# Fitting a nanobody to a RING-type E3 ubiquitin transferase

An aspartate in the last turn of a helix offered both a negative charge and a backbone hydrogen-bonding site to an approaching binder. It belonged to the target, a RING-type E3 ubiquitin transferase from Syncephalis pseudoplumigaleata, or possibly one domain of it. The binder was a 126-residue nanobody. Binding was never measured; all structures and outcomes here are computed predictions.

Target sequence: MTSSAGAADAHNQADSHKRRGNELYTAQRYEDAIREYSTAIIQNPRVIAYYTNRALCYQKLEAYAAMEQDCRRAIEIDQHSGK

Starting nanobody, numbered sequentially along the chain: QVQLVESGGGLVQAGGSLRLSCAASGRTSSIFAMGWFRQAQGKEREFVATILWAGGSTYYTNSVKGRFTISRDDATNTVYLQMNSLKPEDTAIYYCAANDGFGVTSFRNPDDYNYWGQGTQVTVSS

Predicted structure:
Amino acid sequence: MTSSAGAADAHNQADSHKRRGNELYTAQRYEDAIREYSTAIIQNPRVIAYYTNRALCYQKLEAYAAMEQDCRRAIEIDQHSGK
Amino acid sequence: QVQLVESGGGLVQAGGSLRLSCAASGRTSSIFAMGWFRQAQGKEREFVATILWAGGSTYYTNSVKGRFTISRDDATNTVYLQMNSLKPEDTAIYYCAANDGFGVTSFRNPDDYNYWGQGTQVTVSS
């Protein structure tokens, strides 16, 4: 999937999607924000913030099962980080 | 705003048990995770345990796994830390902490927690 240079590009793209998701979340456009955070996750799947931000969107939409899945994923990532 | 109040600290002999409580009040609907940090004299504040509000997922530092259990009571917005098989190295001020979940980089990082209690002393004598 990625070389070292390709991973850096994917990381930059993922952060752009997170920033867009944050703007949409602030505008209370939660379904749109979820799409952006989901794209960020595809591009960089080991970033806790993408899952916690998406979980907050699911919370606002009362989609509690999806929220719980994202919470479990965030914990699992944190448990396996070197620090 | 969220206010956190700890209780349950004290002096206990090695091998003993204590249960810490942390009651949250205020804008408690904004809480995403609550947990415990501890600070021994002369050391940096370190992560002990956290529980995520949705689904109740828990996470512990390795040195307390199997001895400490974090739990919560939804009705009272209270988090508990049951500490069993206590050792002298568990001696510390224990702080309750909470975050709103937005932008969290690690549940082990105290900088990712927005709200803090005043702390409760736990002393384990040998």
């Amino acid at each position: 999937m990625t070389s070292s240079a390709g991973a850096a590009d994917a990381h930059n793209q993922a952060d752009s999607h997170k920033r867009r998701g944050n703007e949409l979340y602030t505008a209370q456009r939660y379904e749109d924000a979820i799409r952006e955070y989901s794209t960020a996750i595809i591009q960089n799947p080991r970033v806790i913030a993408y899952y916690t931000n998406r979980a907050l969107c699911y919370q606002k939409l009362e989609a509690y099962a999806a929220m719980e899945q994202d919470c479990r994923r965030a914990i699992e990532i944190d448990q396996h980080s070197g620090k | 705003q969220v206010q956190l109040v700890e209780s349950g600290g004290g002096l206990v002999q090695a091998g003993g048990s204590l249960r810490l409580s942390c009651a949250a009040s205020g804008r408690t609907s904004s809480i995403f995770a609550m947990g415990w940090f501890r600070q021994a004299q002369g050391k940096e504040r370190e992560f002990v345990a956290t529980i995520l509000w949705a689904g109740g997922s828990t996470y512990y530092t390795n040195s307390v796994k199997g001895r400490f259990t974090i739990s919560r009571d939804d009705a009272t917005n209270t988090v508990y830390l049951q500490m069993n098989s206590l050792k002298p190295e568990d001696t510390a001020i224990y702080y309750c902490a909470a975050n709103d979940g937005f932008g969290v980089t690690s549940f082990r990082n105290p900088d990712d927690y927005n709200y803090w209690g005043q702390g409760t002393q736990v002393t384990v004598s040998s």

That aspartate was D78. In the starting model it formed hydrogen bonds with the nanobody's Y59 in CDR2 and S106 and F107 in CDR3, and a salt bridge with R108. The nanobody's F32, L52 and F102 lay against neighbouring target helices. Each step altered the current lead, the best design up to that point.

## Step 1: G55→P and S106→T

When it came to G55→P with S106→T, predicted binding got worse. In CDR2, proline packed against the target's E68 and C71, where glycine had only grazed E68. Threonine kept serine's hydrogen bond to target D78, but the nanobody's Y59 lost its bond to that residue's backbone. Proline may have constrained the loop, although neither change was tested alone. Both were dropped.

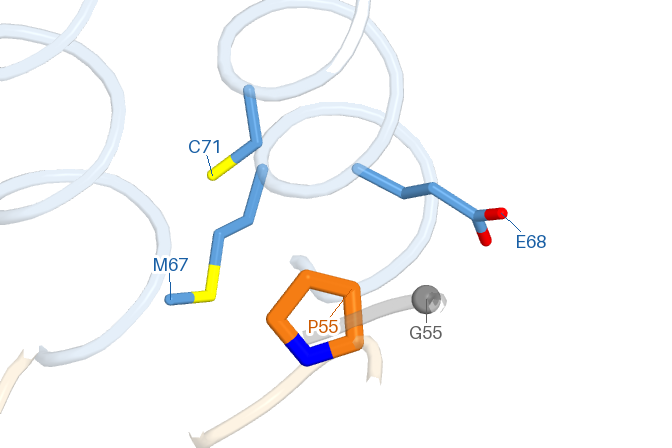
G55→P beside target M67, E68 and C71, with the old side chain gray, the new one orange and target residues blue. In every panel, a dashed line is a polar contact in that particular model; the description keeps to bonds found in a majority of the models.

## Step 2: F32→L and V104→I

Set against the current lead, F32→L with V104→I underperformed in the prediction. F32 in CDR1 had covered the target's T52, A55, L56, M67 and C71, while V104 in CDR3 had bonded backbone to backbone with target A49. The variant could not be placed reliably, leaving it unclear whether the smaller leucine or the larger isoleucine was responsible. Neither was kept.

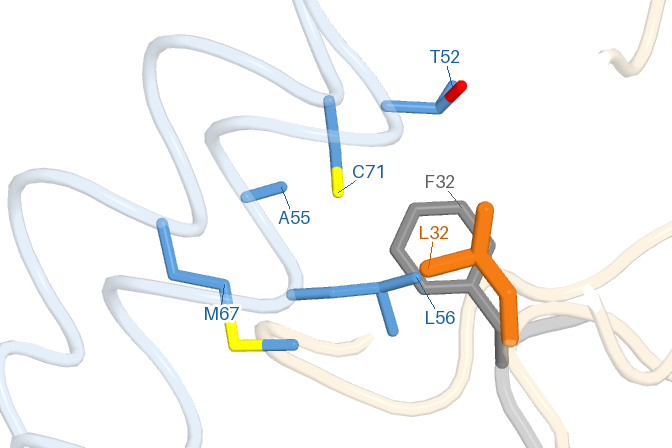
F32→L with target T52, A55, L56, M67 and C71.

## Step 3: L52→M

Under L52→M, modelled binding was better. Like leucine, methionine at this CDR2 position lay against the target's C71 and I75, and the nanobody's F107 now also reached target T52. A flexible, unbranched side chain may have suited the nonpolar patch while letting its neighbours settle. The variant became the current lead.

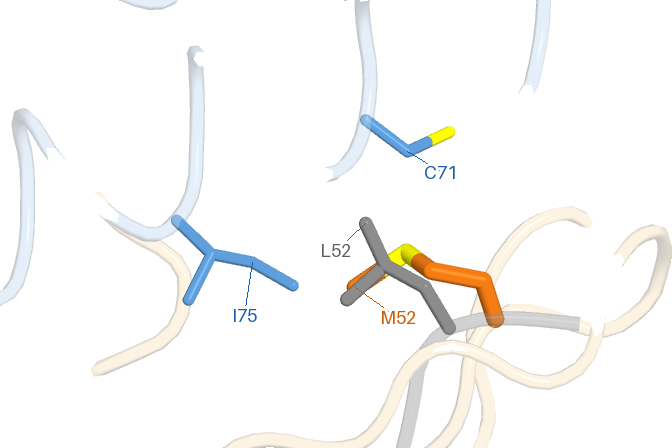
L52→M next to target C71 and I75.

## Step 4: M52→P

With M52→P engineered in, the nanobody was predicted to be a far looser partner. Proline still touched the target's C71 and I75. In CDR3, however, F107 gained contact with target D78 while R108 lost its salt bridge there and its hydrogen bond to target S81. A backbone distortion may have spread between the loops. Methionine stayed.

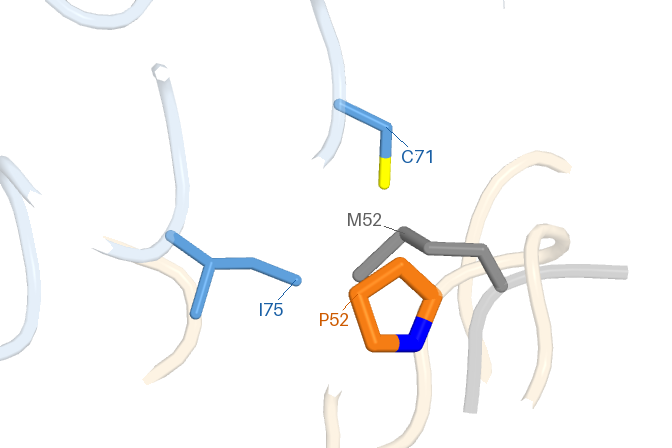
M52→P next to target C71 and I75.

## Step 5: S106→D

As for S106→D, predicted binding got much worse. Serine had hydrogen-bonded to the target's D78, and the variant found no dependable pose. Replacing a hydroxyl with a carboxylate beside another carboxylate probably traded that bond for repulsion. The change was discarded.

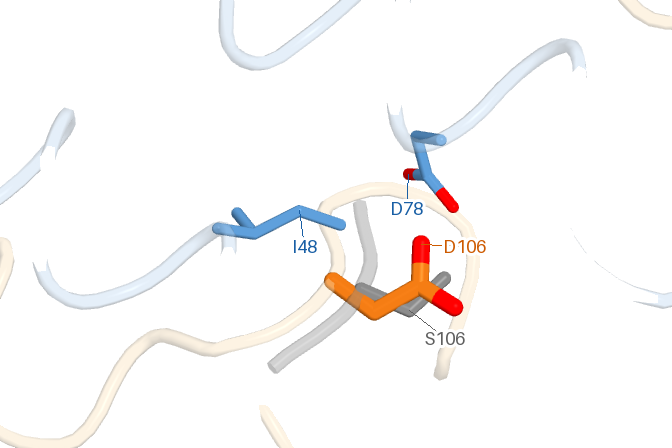
S106→D laid onto the earlier design's pose, with target I48 and D78.

## Step 6: F32→M

F32→M roughly matched the current lead in the prediction. Methionine kept the ring's contacts with target T52, L56 and C71 but missed A55. Elsewhere, the nanobody's T58 gained a backbone hydrogen bond to target Q79, and R108 lost its bond to the backbone of target D78. An aromatic ring thus seemed dispensable on this largely nonpolar surface, but without an improvement F32 remained.

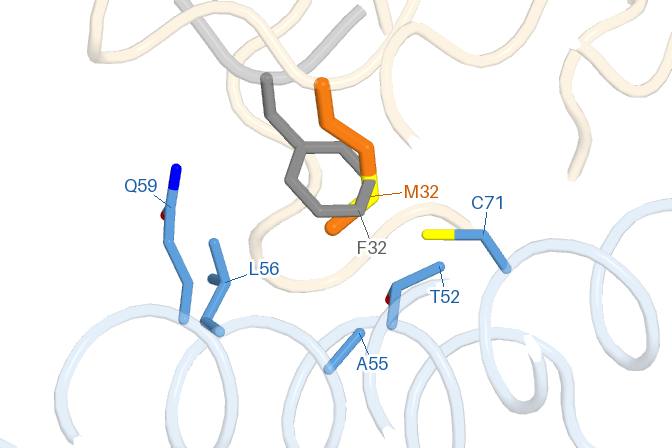
F32→M with target T52, A55, L56, Q59 and C71.

## Step 7: G55→N

Under G55→N, computed binding was far worse. Glycine had just brushed the target's M67 and E68, and the asparagine variant had no reliable placement. Such light contacts did not explain the loss. Together with the earlier proline variant, it suggested that CDR2 needed glycine's small size or backbone freedom here. G55 was retained.

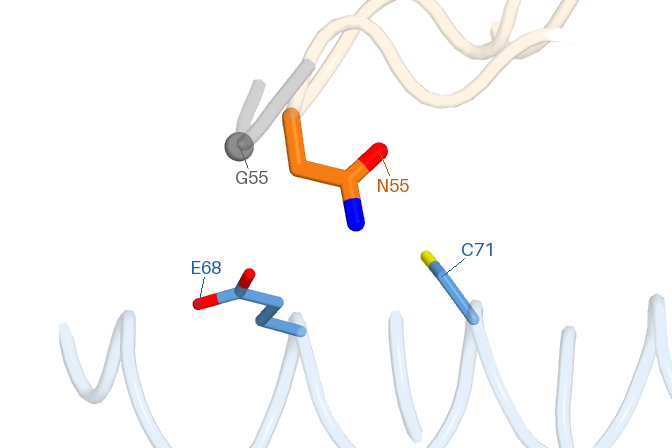
G55→N beside target E68 and C71.

## Step 8: A54→D

Once A54→D was introduced, the target was predicted to find the nanobody a tighter partner. Alanine in CDR2 had touched only target M67, whereas aspartate also reached E68 and C71. The nanobody's I31 gained a backbone hydrogen bond to target Q59, and V104 packed against target T52. The wider contact apparently outweighed the like charge of nearby E68. This design became the current lead.

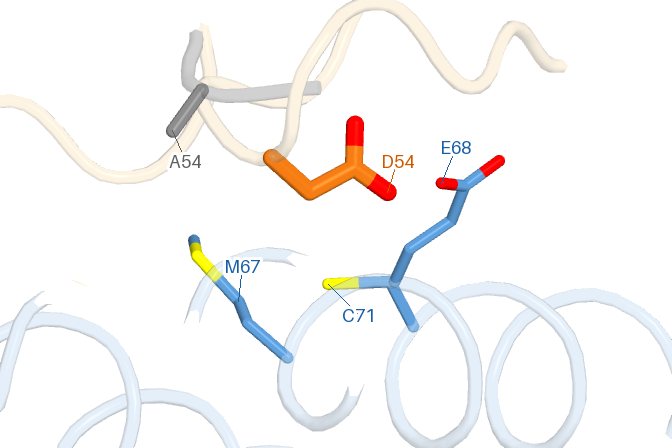
A54→D with target M67, E68 and C71.

## Step 9: T105→S

In the case of T105→S, predicted binding stayed about where it was. Both side chains at this CDR3 position only skimmed the target's I48, so threonine's methyl group probably contributed little. A new contact between the nanobody's R108 and target K83 brought no clear benefit, and the current lead stood.

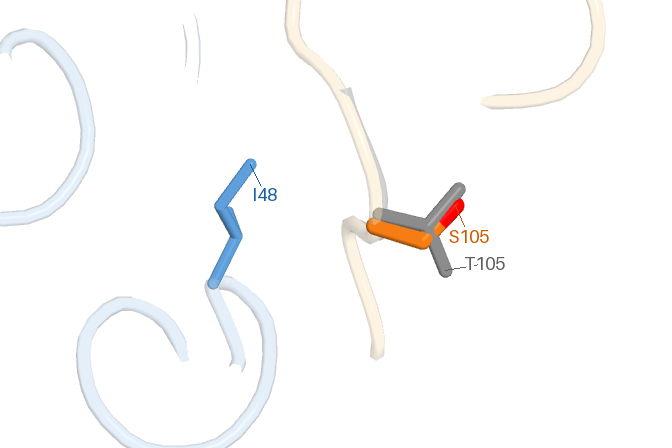
T105→S near target I48.

## Step 10: S106→A

S106→A fell far short of the current lead in the prediction. Without a hydroxyl, alanine lost the hydrogen bond to target D78 and made only faint contact with it and I48. The nanobody's Y59 and R108 formed new bonds to D78, but these apparently could not compensate. Serine was kept.

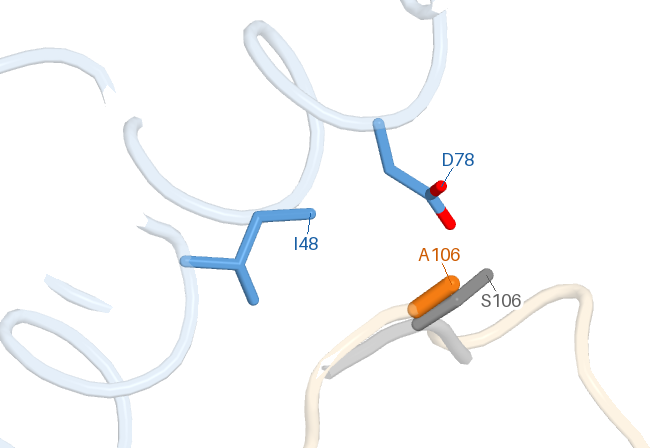
S106→A with target I48 and D78.

## Step 11: D100→T

Under D100→T, modelled binding was essentially unaffected. Either residue at this CDR3 position made only glancing contact with target L56, which probably explained why removing the charge mattered little. The nanobody's F32 lost contact with target T52 at no evident cost. The change was not adopted.

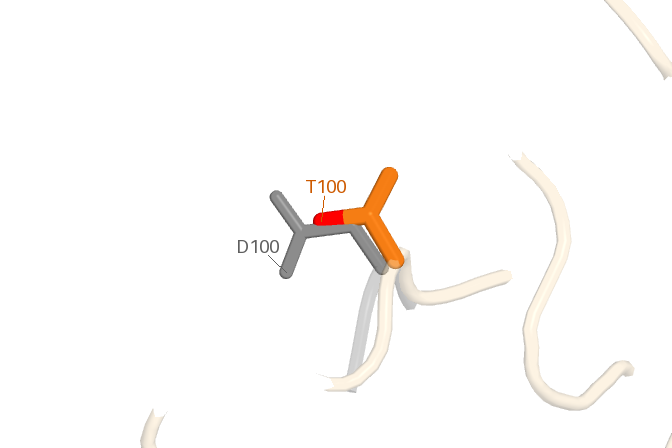
D100→T, with no target residue close enough to be drawn.

## Step 12: R108→H

Built with R108→H, the nanobody was expected to be a much looser partner. Arginine had formed a salt bridge with target D78 and hydrogen bonds to its backbone and to S81. Histidine still touched and hydrogen-bonded to D78, but the salt bridge and S81 bond vanished, as did the packing of the nanobody's V104 on target T52. Shorter and mostly uncharged, histidine probably could not span this site. R108 stayed.

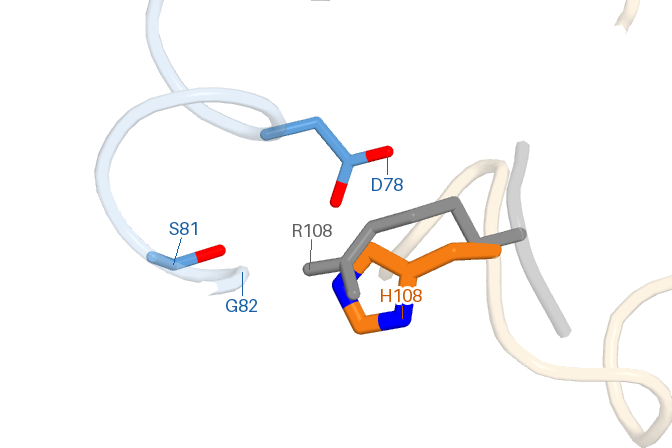
R108→H with target D78, S81 and G82.

## Step 13: F102→L and T105→S

When it came to F102→L with T105→S, predicted binding got better. Leucine occupied phenylalanine's place among the target's N22, Y25, N53 and L56. Serine lightly touched target A49 as well as I48, and the nanobody's M52 lost contact with target I75. Because T105→S alone had been neutral, leucine was the likelier source of the gain, perhaps through an easier fit, although its unchanged partners did not show why. Both changes entered the current lead.

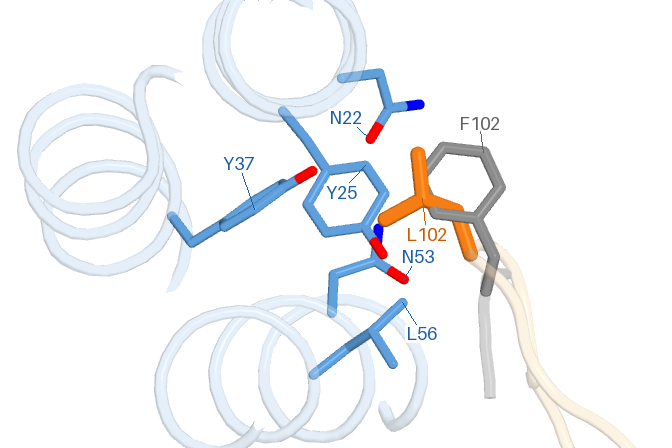
F102→L among target N22, Y25, Y37, N53 and L56.

## Step 14: N99→Q and D112→Q

The pair N99→Q and D112→Q came out about level with the current lead in the prediction. Neither CDR3 position had lasting contact with the target, before or after. The nanobody's S106 lost its hydrogen bond to target D78, while Y59 gained one, F107 packed there and M52 regained target I75. These shifts may have offset one another. Neither change was kept.

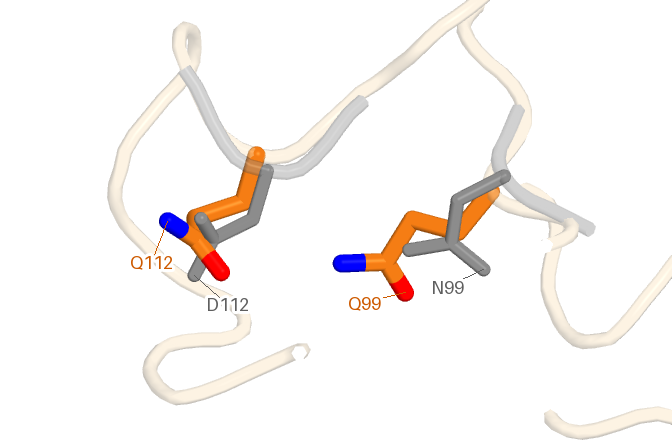
N99→Q and D112→Q, with no target residue close enough to be drawn.

## Step 15: L102→P

Under L102→P, computed binding was far worse. Leucine had nestled among the target's N22, Y25, N53 and L56, and the proline variant gave no trustworthy pose. Proline probably filled less of this space than leucine or phenylalanine, and may have bent the loop where the nanobody's G103 bonded to target N53. Leucine remained.

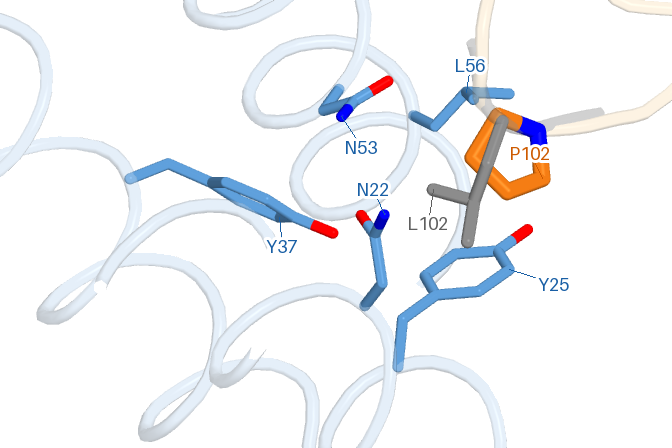
L102→P among target N22, Y25, Y37, N53 and L56.

## Step 16: S105→W

With S105→W engineered in, the nanobody was predicted to be a far weaker partner. Serine had only brushed the target's I48 and A49, and the tryptophan variant could not be positioned with confidence. A space that accepted serine or threonine probably lacked room for an indole ring. The change was rejected.

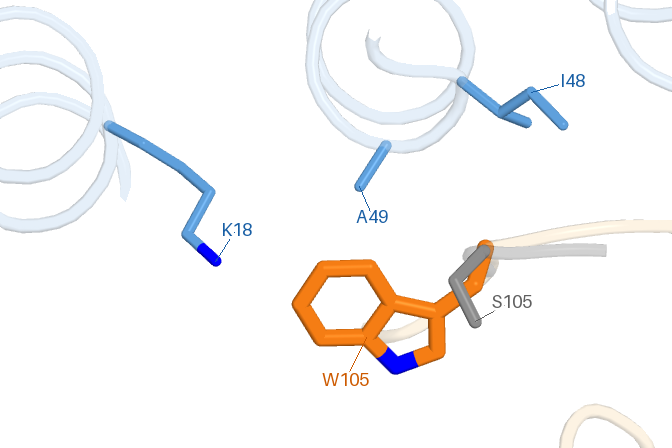
S105→W laid onto the earlier design's pose, with target K18, I48 and A49.

## Step 17: D112→Q

For D112→Q alone, predicted binding stayed about the same. Neither side chain engaged the target steadily, so the charge here seemed unimportant. The nanobody's Y59 again gained a hydrogen bond to target D78 without clear benefit, and the current lead was retained.

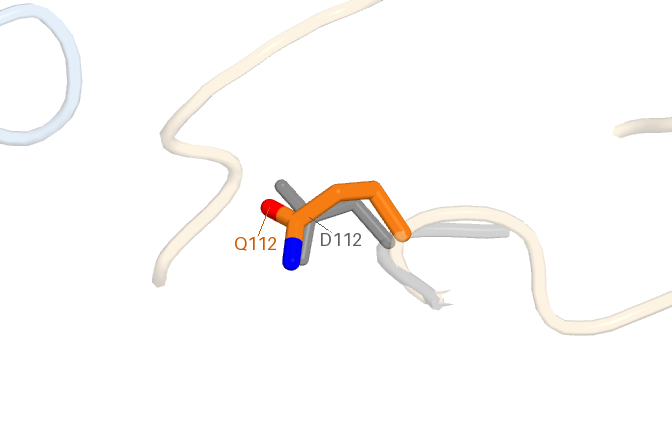
D112→Q, with no target residue close enough to be drawn.

## Step 18: Y59→P

Y59→P trailed the current lead by a wide margin in the prediction. Tyrosine had lain across the target's I75, D78 and Q79 and hydrogen-bonded to the Q79 backbone; proline reached only I75. The nanobody's S106, F107 and R108 also lost hydrogen bonds to D78, suggesting that tyrosine had helped hold CDR3 against the helix end. Y59 was kept.

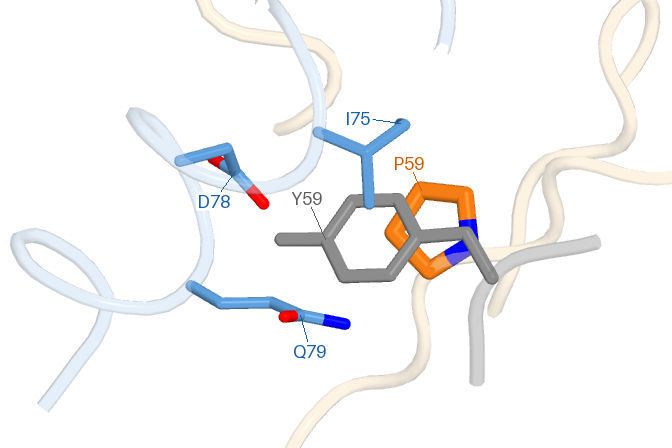
Y59→P with target I75, D78 and Q79.

## Step 19: S57→F and F107→Y

Under S57→F with F107→Y, modelled binding was much worse. S57 in CDR2 had grazed the target's E68, R72 and I75. F107 had packed against target T52, A74 and I75, with a backbone hydrogen bond to D78. No dependable pose emerged. Either added bulk at position 57 or a hydroxyl in the largely nonpolar setting of position 107 could have been responsible. Both changes were dropped.

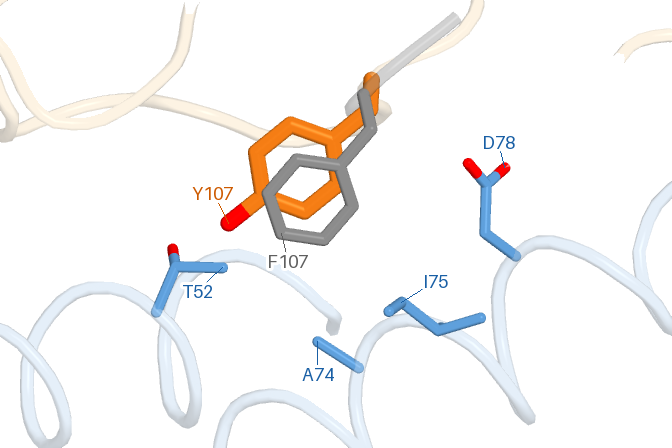
F107→Y with target T52, A74, I75 and D78.

## The resulting design and what the target favored

The best design overall came from step 13 and carried L52→M, A54→D, F102→L and T105→S. It was predicted to bind far better than the starting nanobody, with a confidently modelled interface.

Final sequence: QVQLVESGGGLVQAGGSLRLSCAASGRTSSIFAMGWFRQAQGKEREFVATIMWDGGSTYYTNSVKGRFTISRDDATNTVYLQMNSLKPEDTAIYYCAANDGLGVSSFRNPDDYNYWGQGTQVTVSS

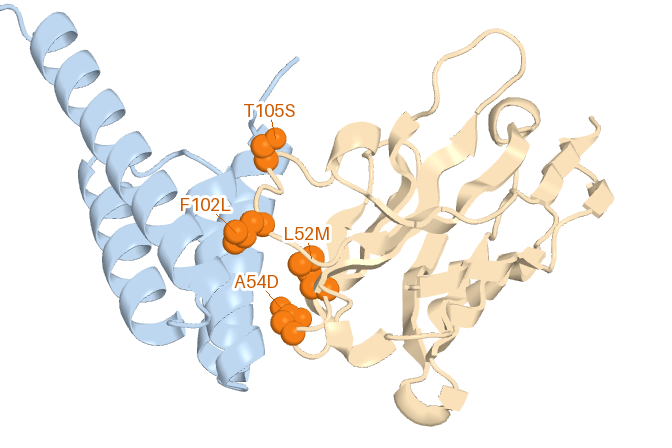
The whole final complex, with the target pale blue, the nanobody pale orange and side chains that differ from the start as orange spheres.

Around the target's D78, the predictions favored a small hydroxyl side chain at nanobody position 106, a long, positive arginine at 108 and tyrosine at 59. F107 sat alongside them, though it was never changed alone.

On the neighbouring helices, they favored nonpolar packing: methionine at nanobody position 52 against target C71, phenylalanine or methionine at 32 over target L56 and C71, and probably leucine at 102 beside target Y25. Aspartate did better than alanine at nanobody position 54 despite the target's E68. Glycine was preferred at 55 and a small residue at 105, while the changes tried at 99, 100 and 112 made little difference.

The predictions argued against proline at nanobody positions 52, 59 and 102, a bulky ring at 105, a negative charge or a missing hydroxyl at 106, and a short, mostly neutral side chain at 108.